The target is the DRBM domain-containing protein from Rhizoctonia solani.

Target sequence: MAGAYQFQSPTQYLTYHAQLQEWADRNHVLLEWQLLQTEYVNGVSVHSVCPSIAGNRVTWAVGRGRQMKHAKDASAEVLINTPGALSQALNGRG

Starting nanobody, numbered sequentially along the chain: DVQLQASGGGSVQAGGSLRLSCVASQNSSSFYQMGWYRQVPGSQRERVALIINDFINYAGSVEGRFTISRDNAKNSIYLQMNNLKPEDSAVYYCRARDYDDYWGQGTQVTVSS

All structures and binding outcomes here are computed predictions, not measured results.

## Position 55 in CDR2

The first candidate has methionine in place of the binder's Phe55. The model cannot place the starting nanobody reliably on the target, so none of its residues has a known partner. The calculation disfavors the mutation. The pose stays uncertain, leaving no contacts to explain why, and the starting sequence remains the working design.

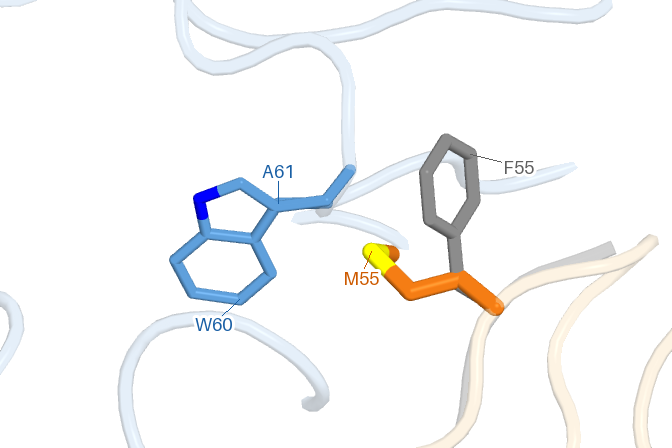
Methionine in place of Phe55, with the old binder laid onto the new pose, showing the old side chain in gray, the new in orange and target Trp60 and Ala61 in blue. In every panel, a dashed line is a polar contact in that particular model; the discussion ignores those that don't recur across predictions.

## Positions 55 and 100

This candidate combines isoleucine in place of Phe55 with serine in place of Asp100 in CDR3, both without known partners. It is expected to be a weaker binder. No dependable pose emerges, and the lost ring cannot be separated from the lost charge.

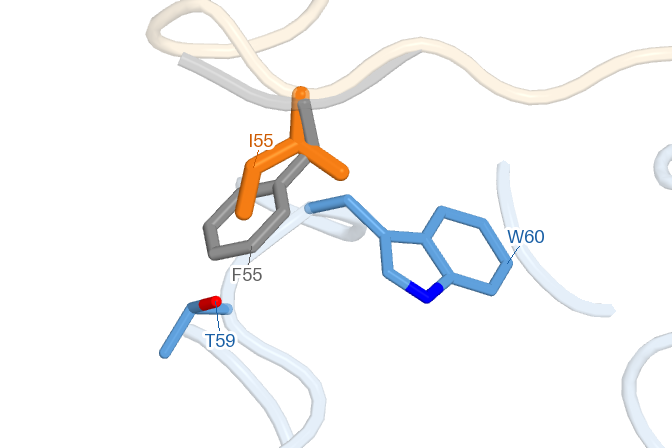
Isoleucine in place of Phe55 with target Thr59 and Trp60, the old binder laid onto the new pose.

## Positions 52 and 55

Two CDR2 residues with undefined contacts change together: methionine in place of Ile52 and glutamate in place of Phe55. By the model, the candidate is less likely to bind. Its placement is also unresolved, and neither mutation can be singled out.

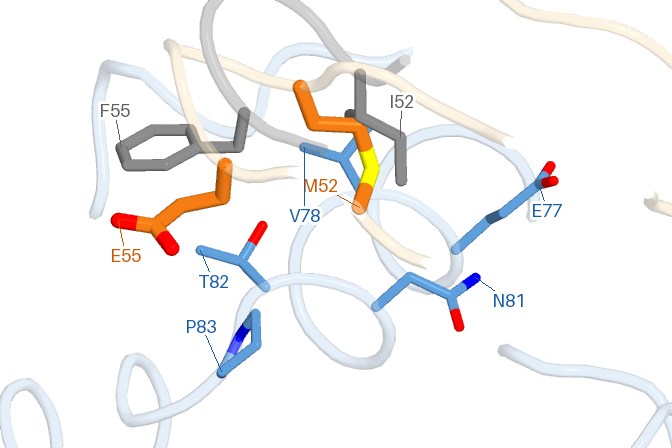
Methionine in place of Ile52 and glutamate in place of Phe55, with target Glu77, Val78, Asn81, Thr82 and Pro83.

## Position 99 in CDR3

Lysine in place of Tyr99 trades an aromatic ring, as yet without an assigned partner, for a flexible positive charge. This is predicted to impair binding. With both poses uncertain, the structure offers no reason.

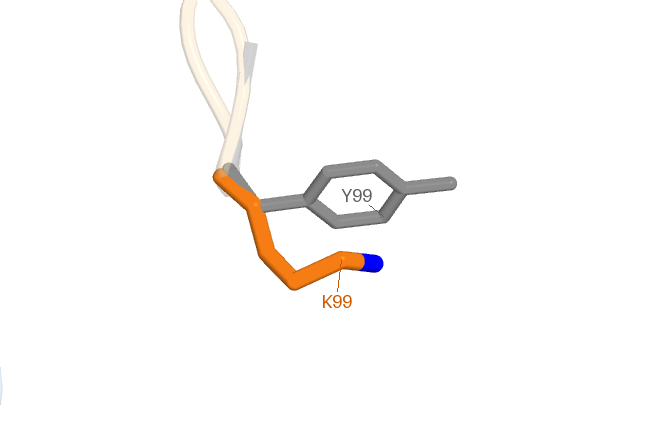
Lysine in place of Tyr99, the old binder laid onto the new pose, with no target residue near enough to draw.

## Positions 32 and 99

Next come phenylalanine in place of Tyr32 in CDR1 and serine in place of Tyr99; neither tyrosine has established contacts. The pair is disfavored by the calculation. The nanobody still has no settled position, and either mutation could be responsible.

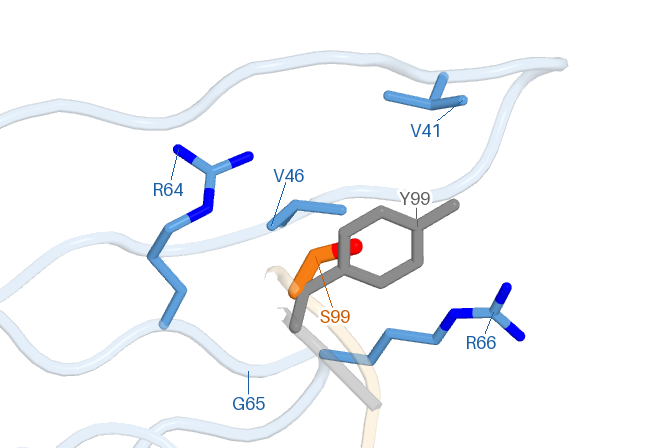
Serine in place of Tyr99, with target Val41, Val46, Arg64, Gly65 and Arg66.

## Position 95 in CDR3

Glutamate in place of Arg95 reverses the charge of a residue whose partners are undetermined. The model makes this candidate less likely to bind. It yields no trustworthy interface to interpret, and the working design is still the starting sequence.

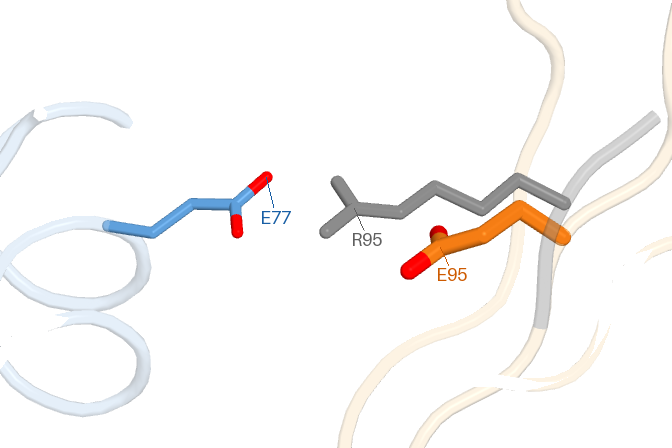
Glutamate in place of Arg95, with target Glu77.

## Position 57 in CDR2

This candidate has valine in place of Asn57, a polar residue with no defined contact. It is expected to be a much stronger binder and becomes the working design.

A credible pose now appears, with Val57 resting against Pro83 in a target loop. A small nonpolar side chain suits a proline ring, which has no hydrogen bonds to offer an amide, and that match may help settle the nanobody. In this pose the binder's Arg95 also forms a salt bridge with Glu77 on a target helix, suggesting in hindsight why glutamate at 95 is disfavored.

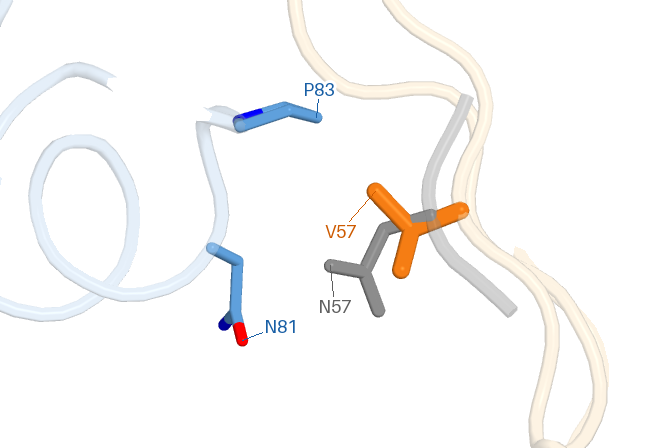
Valine in place of Asn57, with target Asn81 and Pro83.

## Returning to position 95

Asparagine in place of Arg95 changes the residue paired with target Glu77. The mutation is predicted to impair binding severely and is dropped. The whole pose becomes unreliable again. Asparagine is neutral and much shorter than arginine, so the likely cause is the loss of a charge pair that anchors the complex.

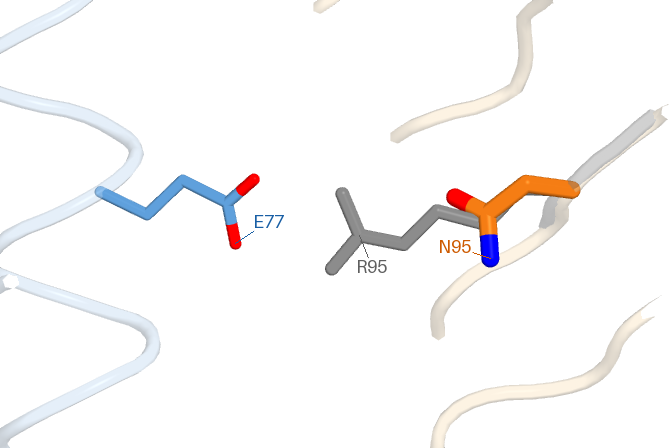
Asparagine in place of Arg95 with target Glu77, the candidate laid onto the earlier design's pose.

## An indole at position 55

The binder's Phe55 lies against target Thr82 and Pro83, and this candidate has tryptophan in its place. Predicted binding is essentially unchanged, so phenylalanine stays. Tryptophan covers the same two loop residues, while the binder's Tyr99 picks up target Arg66. The larger ring seems to fit without finding anything more to hold.

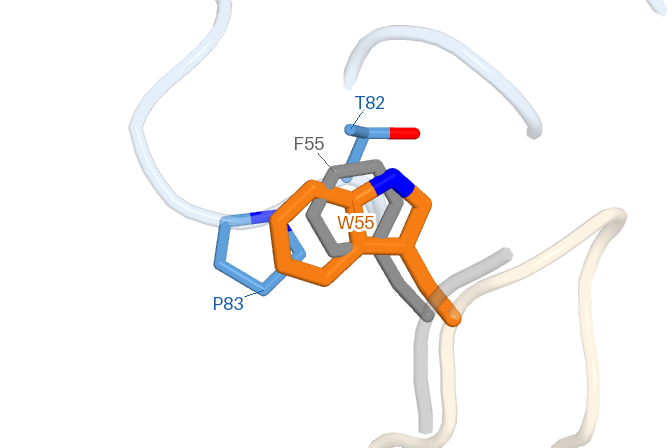
Tryptophan in place of Phe55, with target Thr82 and Pro83.

## Position 33 in CDR1

Here leucine stands in place of Gln33, which sits against target Glu77. The calculation favors the candidate, and it becomes the working design.

Leucine keeps the Glu77 contact. Elsewhere, the binder's Tyr99 gains target Arg66, while Leu50 loosens from target Asn81 and Arg97 from target Ala74. Leucine may suit the carbon portion of the glutamate side chain, leaving the charged tip to Arg95. The new Arg66 contact is unlikely to be the whole explanation, since it also appears with tryptophan at 55 to no benefit.

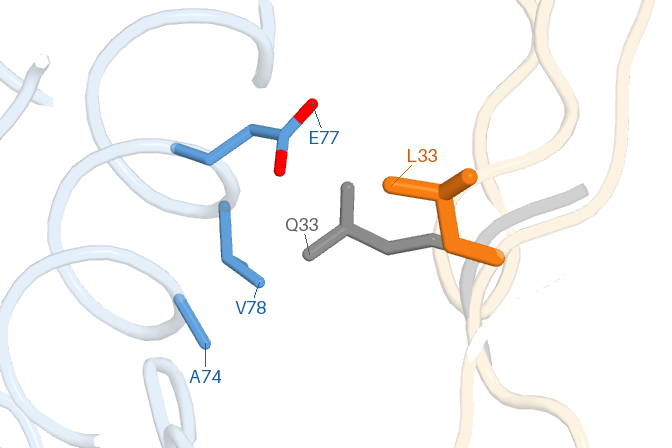
Leucine in place of Gln33, with target Ala74, Glu77 and Val78.

## An amine at position 55

Lysine in place of Phe55 puts a charge where the ring meets target Thr82 and Pro83. The candidate is about as likely to bind, by the model, and the working design stands. Lysine only grazes Thr82 and gives up Pro83. That packing therefore appears dispensable in this background, although methionine at 55 is disfavored in the starting sequence.

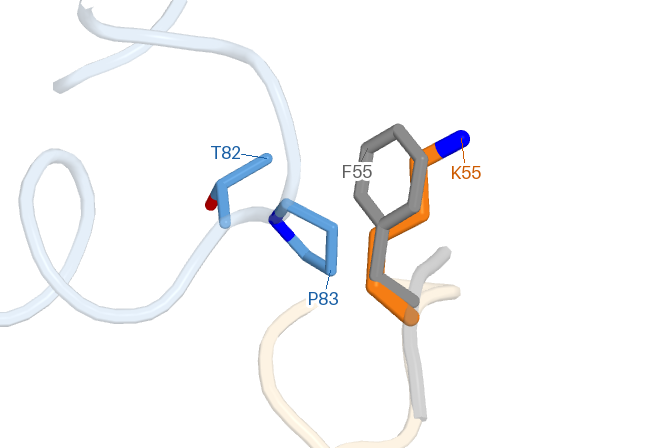
Lysine in place of Phe55, with target Thr82 and Pro83.

## Positions 53 and 99

This candidate has serine in place of Asn53 in CDR2 and phenylalanine in place of Tyr99. Asn53 just brushes target Val78, while Tyr99 lies across target Val41, Val46, Arg64 and Arg66. A much weaker binder is expected, and both mutations are dropped.

Ser53 brushes target Trp60 instead, and Phe99 keeps the tyrosine's partners and adds Gly65. The binder's Arg97 regains target Ala74, and Phe55 loses target Pro83. These shifts hint at a slightly different seating, but do not show which mutation carries the cost.

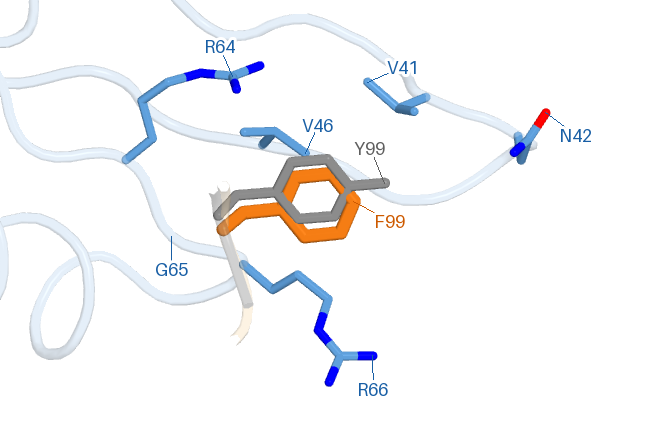
Phenylalanine in place of Tyr99, with target Val41, Asn42, Val46, Arg64, Gly65 and Arg66.

## Position 53 alone

Methionine in place of Asn53 alters only the residue that skims target Val78. The calculation strongly disfavors it. Met53 lightly meets target Trp60, and the previous pattern recurs: Arg97 gains target Ala74, position 99 gains target Gly65 and Phe55 leaves target Pro83.

Since a small polar replacement and a long nonpolar one accompany the same shifts, asparagine may be shaping CDR2 more than gripping the target. Position 53 could thus account for the preceding result as well, though serine is never tested alone.

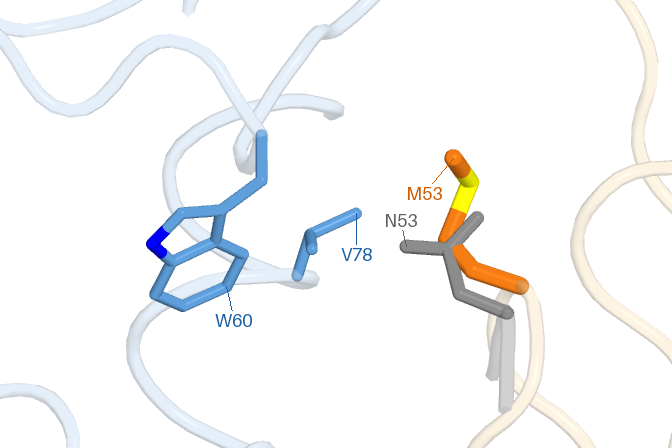
Methionine in place of Asn53, with target Trp60 and Val78.

## Position 95 alongside Leu33

Asparagine in place of Arg95 returns, now with Leu33 present and the arginine still paired with target Glu77. The candidate is far less likely to bind, by the model, and is set aside. Once more no reliable pose survives, so leucine's packing on Glu77 apparently cannot substitute for the salt bridge.

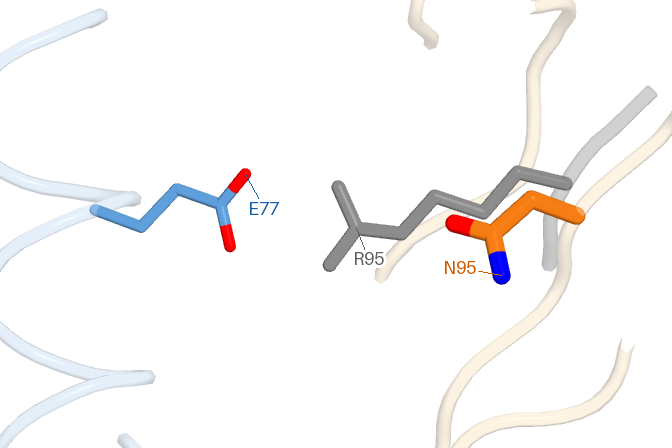
Asparagine in place of Arg95, with target Glu77.

## Position 97 in CDR3

The binder's Arg97 donates a hydrogen bond to the backbone of Arg64 in a target strand. With valine in its place, binding is predicted to suffer greatly, and arginine is retained. Val97 makes no lasting contact with the target, and Phe55 slips off target Pro83. Valine has neither the reach nor a side-chain donor for that bond, which probably helps hold CDR3 against the strand.

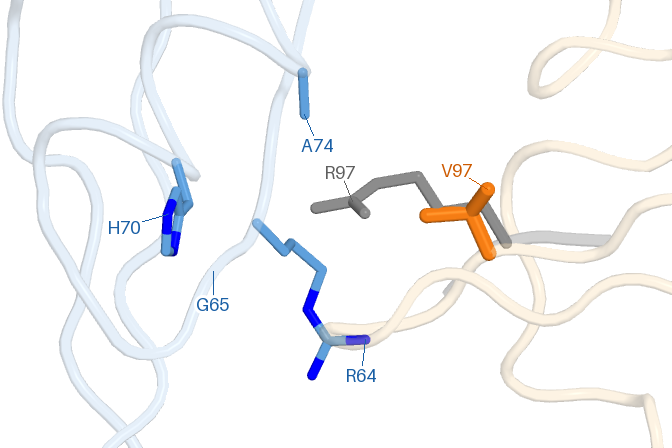
Valine in place of Arg97, with target Arg64, Gly65, His70 and Ala74.

## Positions 30 and 34

This candidate carries valine in place of Ser30 and valine in place of Met34, two CDR1 residues without persistent target contacts. The pair is predicted to improve binding, and both mutations enter the working design.

Neither valine engages the target, but the binder's Asp100 now meets target Arg66, an electrostatically suitable partner. The effect is presumably indirect, perhaps through the shape of CDR1 and its packing against CDR3. Neither mutation can be credited alone.

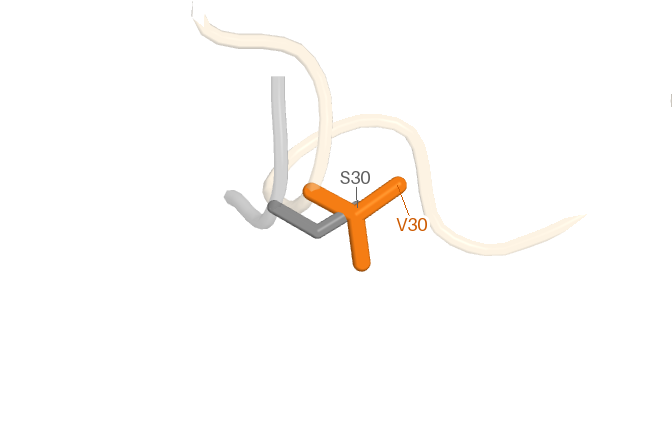
Valine in place of Ser30, with no target residue near enough to draw.

## Positions 50 and 99

Phenylalanine in place of Leu50 in CDR2 comes with valine in place of Tyr99. Leu50 has only glancing contact with target Glu77 and Asn81, whereas Tyr99 covers target Val41, Val46, Arg64 and Arg66. The combination is heavily disfavored by the calculation and is not kept.

Phe50 presses on Asn81. Val99 keeps Val46, Arg64 and Arg66 and adds Gly65, but misses Val41, and the binder's Asp100 loses Arg66. Valine may be too small to span this patch, or phenylalanine may crowd the helix; the candidate cannot distinguish the two.

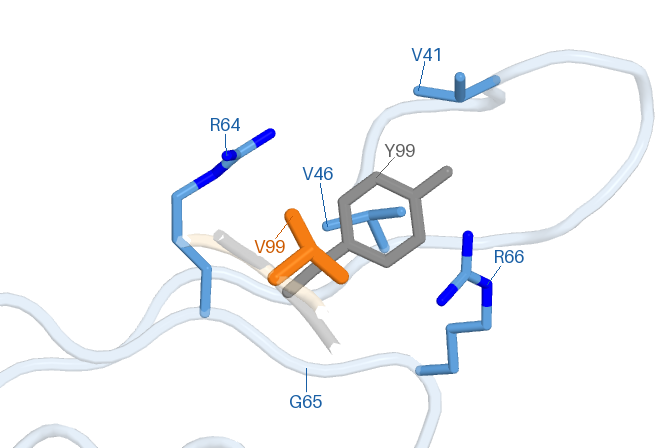
Valine in place of Tyr99, with target Val41, Val46, Arg64, Gly65 and Arg66.

## Position 52 in CDR2

Arginine in place of Ile52 introduces a positive charge where isoleucine nestles against target Glu77 and Val78. The candidate is expected to be a far weaker binder and is dropped. The model can no longer place it with confidence. Despite the nearby glutamate, this spot probably needs compact nonpolar packing, and Glu77 already has Arg95 as its charge partner.

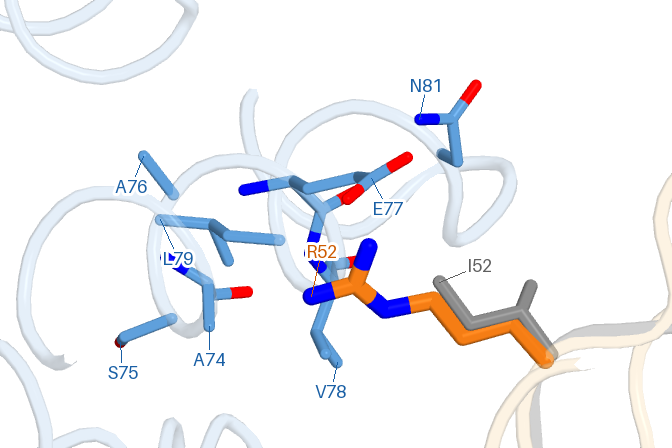
Arginine in place of Ile52 with target Ala74 through Leu79 and Asn81, the candidate laid onto the earlier design's pose.

## The resulting design

The best design overall has valine in place of Ser30, Met34 and Asn57, and leucine in place of Gln33. The calculation strongly favors it over the starting nanobody and gives it a confident interface.

Final sequence: DVQLQASGGGSVQAGGSLRLSCVASQNSSVFYLVGWYRQVPGSQRERVALIINDFIVYAGSVEGRFTISRDNAKNSIYLQMNNLKPEDSAVYYCRARDYDDYWGQGTQVTVSS

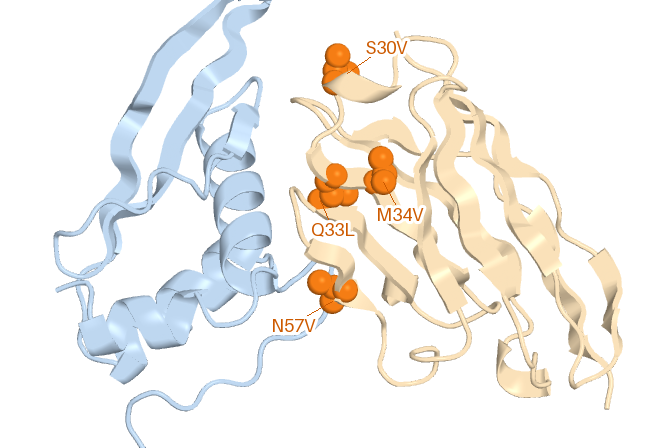
The whole final complex, with the target in pale blue, the binder in pale orange and the side chains that differ from the start as orange spheres.

## What this target wants

On the target helix, the predictions favor a long, positive side chain at binder position 95 to pair with Glu77. Around it they favor largely nonpolar packing: the binder's Leu33 on Glu77, Ile52 on Glu77 and Val78, and Tyr32 on Val78. The framework contributes too, with Arg47 hydrogen bonding to target Asn81 and Gln44 resting on target Thr11, though neither is varied.

Along the target strands, the predictions favor keeping the binder's Arg97 as a far-reaching donor to the Arg64 backbone. Tyr99 supplies a broad ring over target Val41, Val46, Arg64 and Arg66, and Asp100 forms a salt bridge with Arg66. Every candidate altering 99 or 100 is disfavored, but most carry a second mutation, so those preferences are less certain.

Near target Thr82 and Pro83, binder position 55 tolerates tryptophan or lysine once the pose is established. Valine at 57 brings the one large predicted gain, although its Pro83 contact is not among those of the final interface. The valines at 30 and 34 are favored as a pair without direct contact.

The calculations argue against removing or reversing the charge at 95, putting valine at 97 or arginine at 52, and treating Asn53 as free to change just because it makes so little contact with the target.